Biochemist: Which surface does this 73-residue minibinder cover on its target, a bacterial Knr4/Smi1-like domain-containing protein?

Target: MFHKQFDVLLSRMARSEVAVAADLVGCNAAEIAAIESKYKIQIPSIYRRYLEIMGHKSGRLFTSDHAAAFYPYVLNLTADFRTEMRDLNPPPSFALPGDALIICCRLGEQFEFIRCNSPDESIVYYFNSWNWDIVESTESIIAWLDRWCCAAEEAIASGYYKASPNGTAP

Starting binder: LKDIDNIADYEAFAELAKEAYEEVKRENGGRVDRDEWAKRAYKIAGDRMGIDPGEYANIVKLRDIVREVYLGN

Predicted structure:
């Protein structure tokens, strides 16, 4: 049961000015069902909870790195990536698992995904489109969000959000 | 903020990304960390050109330009 872990994360985000409750906008059931229907998958319950809480907006989380982690981007990322892979010549030695759902794309080249065949355990996997190596991680989705929260805290401390309106305008 | 959608925007961003490459190189004793340089280039796209580097329509286009600049150095 990961509800307490989300409560801890949300408290941290509020204390460090990453996001207060008013900054959070979640996905509705129809939006989440659209992802599941498009890919014929069952979204792991921990990732579903992230989407329900903040899948549309999460304050400063992800924004200093210009990461595509929000709906509707996550609806299309996996399909568009598979299309791009089919169009490469020569094709890379990389094969994205059939049950993968890409949950984040950073800088257009760094990808994070989960496997949807293990709904009770969600491990975040990483790969880069420059070297095509999949890195299996023991990082849970909560740990993944904590890492991104840390990145947002560092961006706040460095003055990233004070220098301009930022590149995260909707 | 706007999408990147014409040759002039591509060329302008490529020139700024080259400048950012040289800045990172000078700051780090001739070495360029790809991640640090790409982040700097993408921030320039937003701040100086009004191109949203996190917008879905732009992700692949900006990546391809950054990739071309990197391979040229």
């Amino acid at each position: 049961m990961f509800h307490k872990q989300f409560d801890v994360l949300l408290s941290r985000m509020a204390r460090s000015e990453v996001a207060v409750a008013a900054d959070l906008v979640g996905c509705n059931a129809a939006e989440i069902a659209a992802i599941e229907s498009k890919y014929k998958i069952q979204i792991p319950s921990i990732y579903r909870r992230y989407l329900e809480i903040m899948g549309h907006k999460s304050g400063r989380l992800f924004t200093s790195d210009h990461a595509a982690a929000f709906y509707p981007y996550v609806l299309n990322l996996t399909a568009d990536f598979r299309t791009e892979m089919r169009d490469l010549n020569p094709p890379p030695s990389f094969a994205l698992p059939g049950d993968a759902l890409i949950i984040c794309c950073r800088l257009g080249e760094q990808f994070e995904f989960i496997r949807c065949n293990s709904p009770d355990e969600s491990i975040v996997y990483y790969f880069n489109s420059w070297n095509w190596d999949i890195v299996e991680s023991t990082e849970s989705i909560i740990a993944w969000l904590d890492r991104w929260c840390c990145a947002a805290e560092e961006a706040i401390a460095s003055g990233y959000y004070k220098a301009s309106p930022n590149g995260t305008a909707p | 903020l706007k999408d990147i959608d014409n040759i002039a925007d591509y060329e302008a961003f490529a020139e700024l990304a080259k400048e950012a490459y040289e800045e990172v190189k000078r700051e780090n004793g001739g070495r360029v960390d790809r991640d640090e340089w790409a982040k700097r280039a993408y921030k320039i796209a937003g701040d100086r050109m009004g191109i949203d580097p996190g917008e879905y329509a732009n992700i692949v286009k900006l990546r391809d330009i950054v990739r071309e600049v990197y391979l040229g150095n």

Structural biologist: The binder's second and third helices, and the loop between them, cover a mixed surface. The target offers acidic D65, E84 and E109, basic R106, and packing sites at H66, Y73, L107, W130 and Y160. All the structures and binding outcomes we discuss are computed, not measured.

Biochemist: In the first trial, is E55V bad news for binding?

Structural biologist: No, the predicted news is neutral. In the binder's loop, E55 hydrogen-bonds to target Y73 and rests against it. Valine keeps only the packing, which suggests the bond is dispensable. The starting design stays.

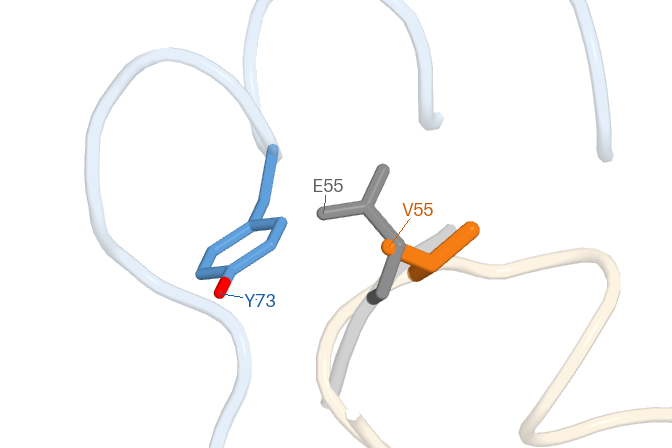
E55V beside target Y73, with the old binder laid onto the new pose, the old side chain gray, the new one orange and the target blue. Each close-up shows one of several predicted models, with close polar atoms joined by dashes; the description keeps to bonds found in a majority of the models.

Biochemist: Would G46R count as an affinity-maturing swap?

Structural biologist: Yes, predicted affinity improves. G46, in the binder's second helix, has no steady contact, whereas arginine reaches target H66 and lies against it. That added surface probably helps, as may arginine's greater preference for helices. This becomes the best design so far.

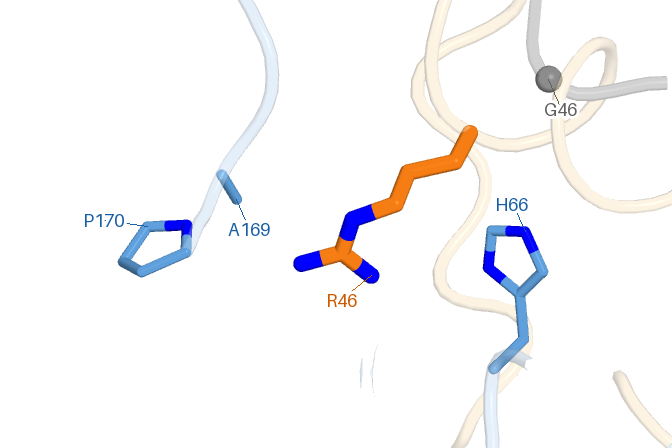
G46R with target H66, A169 and P170.

Biochemist: Is the R67E variant predicted to be the better binder?

Structural biologist: No, it is predicted to be far worse. From the binder's third helix, R67 forms a salt bridge with target E109, hydrogen-bonds to S129 and leans on W130. With glutamate, the binder cannot be placed reliably, plausibly because an acid now faces an acid. R67 stays.

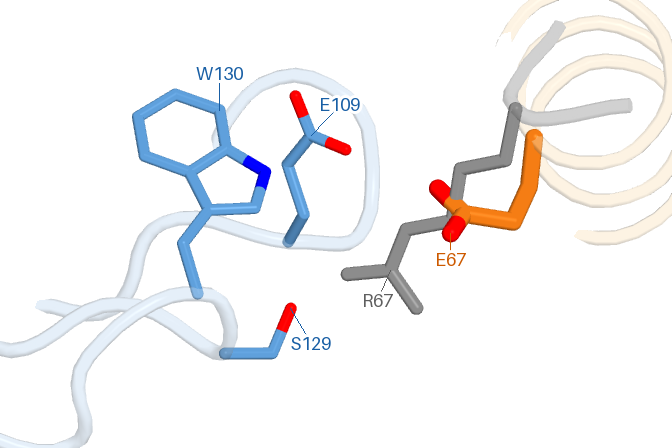
R67E with target E109, S129 and W130.

Biochemist: Does R63L cost us anything?

Structural biologist: Yes, a great deal of predicted binding. R63, also in the third helix, pairs with target E84 and hydrogen-bonds to the backbone of G108 while packing there. Leucine can make neither polar interaction, which may be why the variant has no dependable binding arrangement. The swap is dropped.

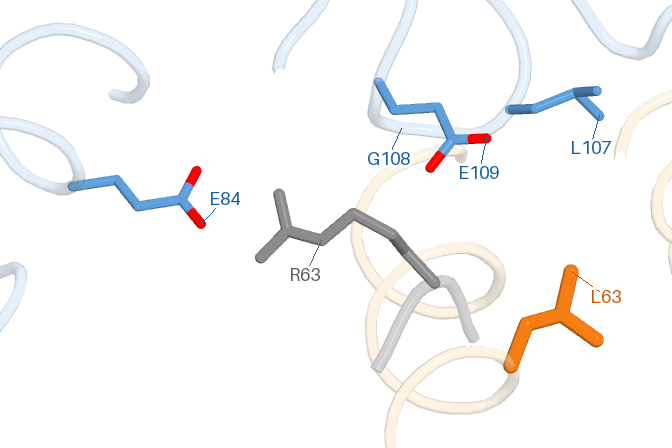
R63L laid onto the earlier design's pose, with target E84, L107, G108 and E109.

Biochemist: A colleague thinks R63D binds more poorly than the best design so far. Is that so, or not?

Structural biologist: The prediction agrees, by a wide margin. Again the binder's placement is uncertain. Aspartate lacks arginine's reach and hydrogen-bond donors, and may repel target E84. Since uncharged leucine also fares badly, I suspect the loss of arginine's interactions is the common cause. R63 remains.

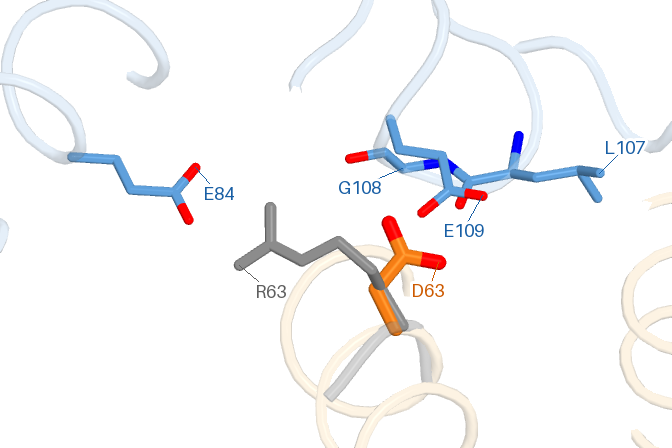
R63D laid onto the earlier design's pose, with target E84, L107, G108 and E109.

Biochemist: How do you evaluate the effect of D47S?

Structural biologist: Computed affinity decreases. D47, in the second helix, only grazes target S164 and N166, and serine makes no lasting contact. Such faint contacts don't really explain the drop. D47 is kept.

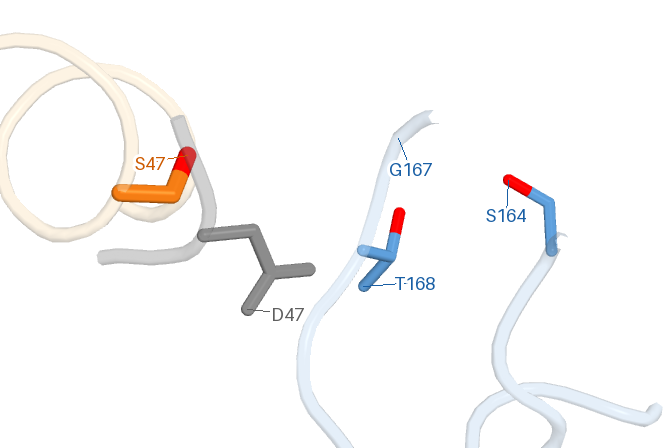
D47S with target S164, G167 and T168.

Biochemist: Frankly, is combining P53T and E55V bad news?

Structural biologist: No, good news: predicted binding rises. In the binder's loop, T53 keeps proline's packing against target H66 and adds a hydrogen bond, while V55 still touches target Y73. Binder R46 also gains hydrogen bonds to target Y160 and the T63 backbone. Threonine's hydroxyl is a tempting explanation, but no trial tests it alone, so the pair shares the credit. Both carry forward.

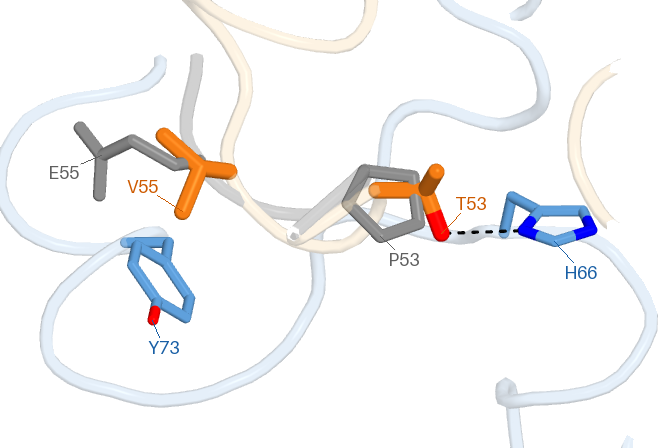
P53T and E55V with target H66 and Y73.

Biochemist: Would R34A be considered affinity-maturing?

Structural biologist: No, it erodes modelled affinity. R34, in the second helix, forms a salt bridge with target E109 and lies against W130. Alanine reaches neither, and neighbouring binder D35 loses its hydrogen bond to target Q110. Those losses probably account for the decline, and R34 stays.

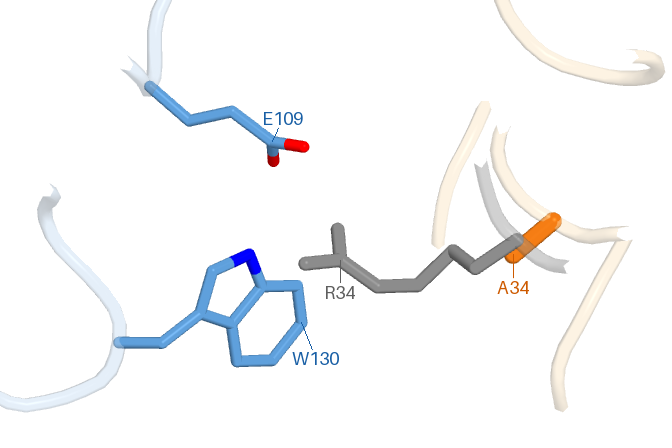
R34A with target E109 and W130.

Biochemist: Is Y42F predicted to make the better binder?

Structural biologist: No, it is predicted to be comparable. Either ring, projecting from the second helix, nestles against target H66 and L107. A few contacts elsewhere slip, but the hydroxyl seems to add little in this design. The best design so far keeps Y42.

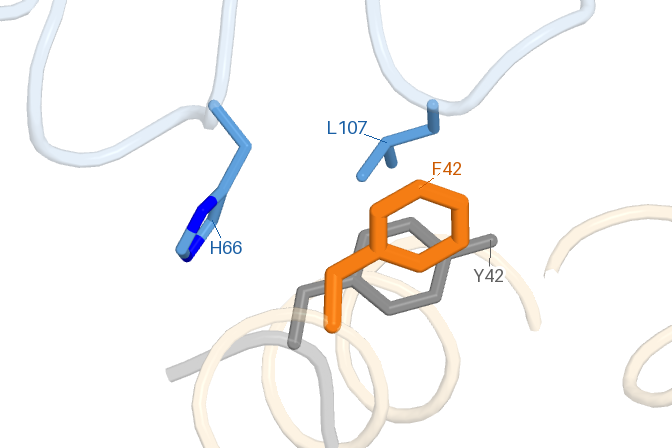
Y42F with target H66 and L107.

Biochemist: Does K43D cost us any binding?

Structural biologist: No, it brings a large predicted gain. K43, in the second helix, has a backbone hydrogen bond with target H66 and rests on Y160. Aspartate retains both contacts and adds hydrogen bonds to both residues, so an acceptor apparently suits this spot better than lysine's amine. Binder K39 also gains a bond to the target's S64 backbone and no longer sits near the like charge of R106. D43 carries forward.

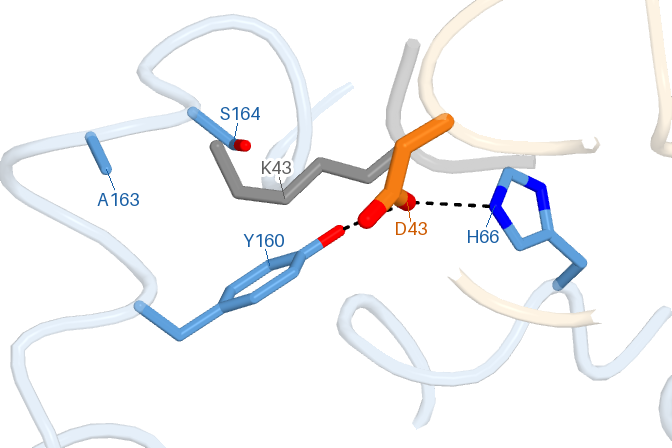
K43D with target H66, Y160, A163 and S164.

Biochemist: My colleague expects Y42Q to bind more poorly than the best design so far. What is your opinion?

Structural biologist: Yes, predicted binding is far poorer. Glutamine still touches target H66 and L107, but binder R67 loses its bond to the target's S129 backbone, and binder Y70 and L71 come away from target W130. Since phenylalanine is tolerated, I infer that a broad aromatic ring here helps seat the binder. Y42 stays.

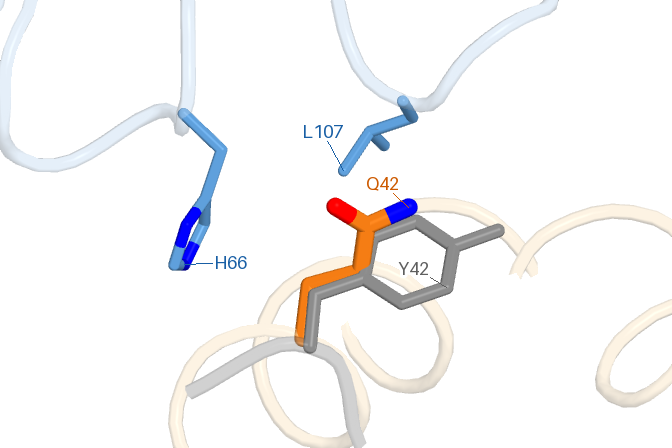
Y42Q with target H66 and L107.

Biochemist: Evaluate Y56F for me.

Structural biologist: There is no discernible effect on predicted affinity. From the third helix, either ring fits among target L77, D80, F81, E84, C105 and F111. Phenylalanine gives up the hydrogen bond to E84, suggesting that filling this largely hydrophobic pocket matters more. Y56 is retained.

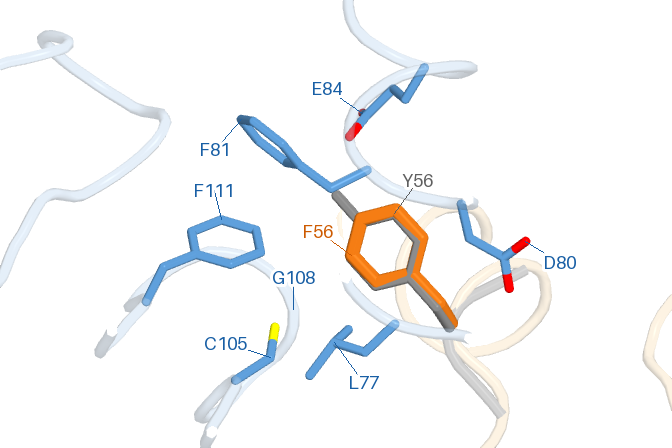
Y56F with target L77, D80, F81, E84, C105, G108 and F111.

Biochemist: Plainly put, is V55Y bad news?

Structural biologist: No, it is neutral in the prediction. Tyrosine lies against target Y73 just as valine does, with no additional partner. Glutamate and valine also perform alike, so this loop position looks permissive. V55 stays.

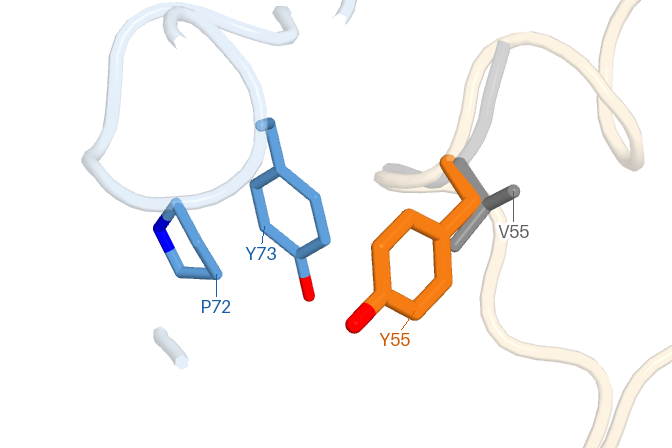
V55Y with target P72 and Y73.

Biochemist: Would you call I59A affinity-maturing?

Structural biologist: Yes, computed affinity improves. I59, in the third helix, presses against target L107 and G108, which alanine only brushes. Meanwhile, binder Y42 and R46 gain hydrogen bonds to the target backbone at L107 and T63, respectively, and binder R63 settles against target E109. A smaller side chain may let these neighbours fit more closely. A59 joins the best design so far.

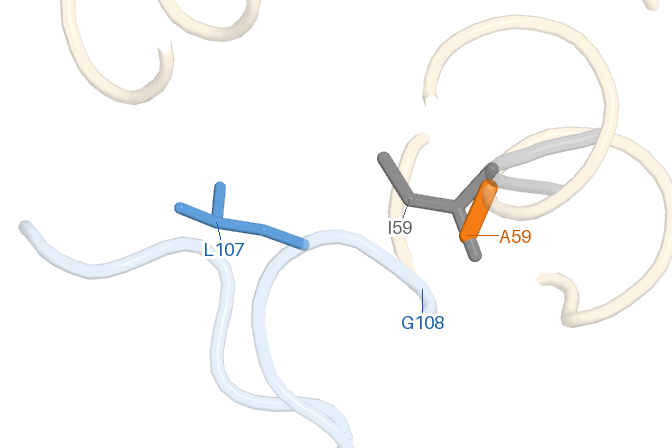
I59A with target L107 and G108.

Biochemist: Is the variant with D35A and D43E predicted to be the better binder?

Structural biologist: No, it is predicted to be worse. In the second helix, alanine removes D35's salt bridge with target R106 and its hydrogen bond to Q110. The longer E43 still bonds to target Y160, but of its two hydrogen bonds with H66 only the backbone one survives. Either swap could be responsible, and neither is kept.

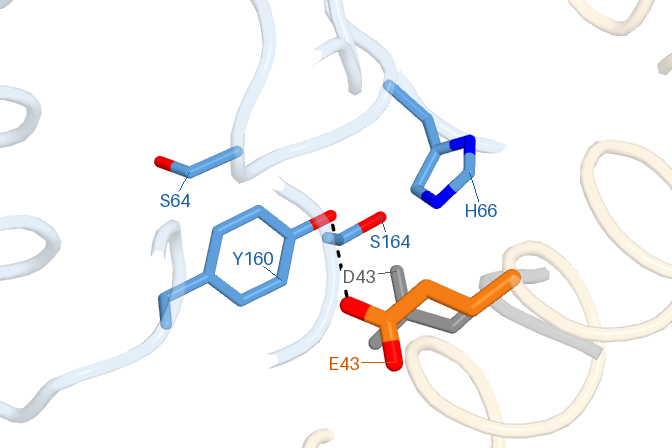
D43E with target S64, H66, Y160 and S164.

Biochemist: Which design comes out best overall?

Structural biologist: The one carrying K43D, G46R, P53T, E55V and I59A. It is predicted to bind far better than the start, and its interface is modelled with confidence.

Final binder: LKDIDNIADYEAFAELAKEAYEEVKRENGGRVDRDEWAKRAYDIARDRMGIDTGVYANAVKLRDIVREVYLGN

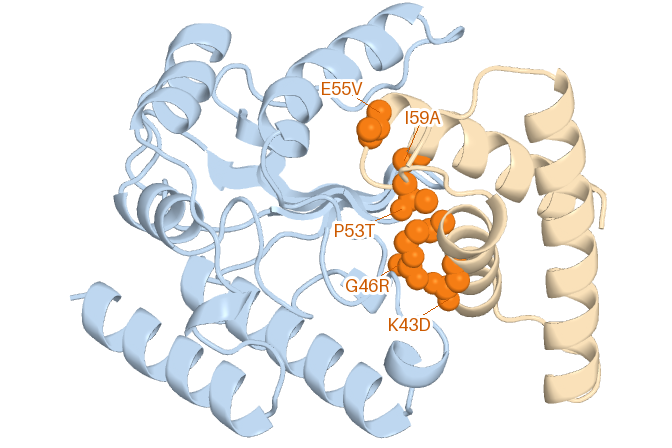
The whole final complex, with the target pale blue, the binder pale orange and the side chains that differ from the start as orange spheres.

Biochemist: So what does this target want from a binder?

Structural biologist: The predictions favor arginines at binder positions 34, 63 and 67, facing target E84, E109 and W130. They favor an aromatic ring at 42, against target H66 and L107, and accept either tyrosine or phenylalanine at 56. Around target H66 and Y160, they favor a hydrogen-bonding cluster of binder D43, R46 and T53, though T53 is only tested alongside V55. Binder position 59 does better small, 47 prefers aspartate to serine, and 55 tolerates variety.

They argue against removing those arginines, putting acids at 63 or 67, or trading the ring at 42 for glutamine. Keeping binder D35 opposite target R106 also looks prudent, although that evidence comes from a paired swap.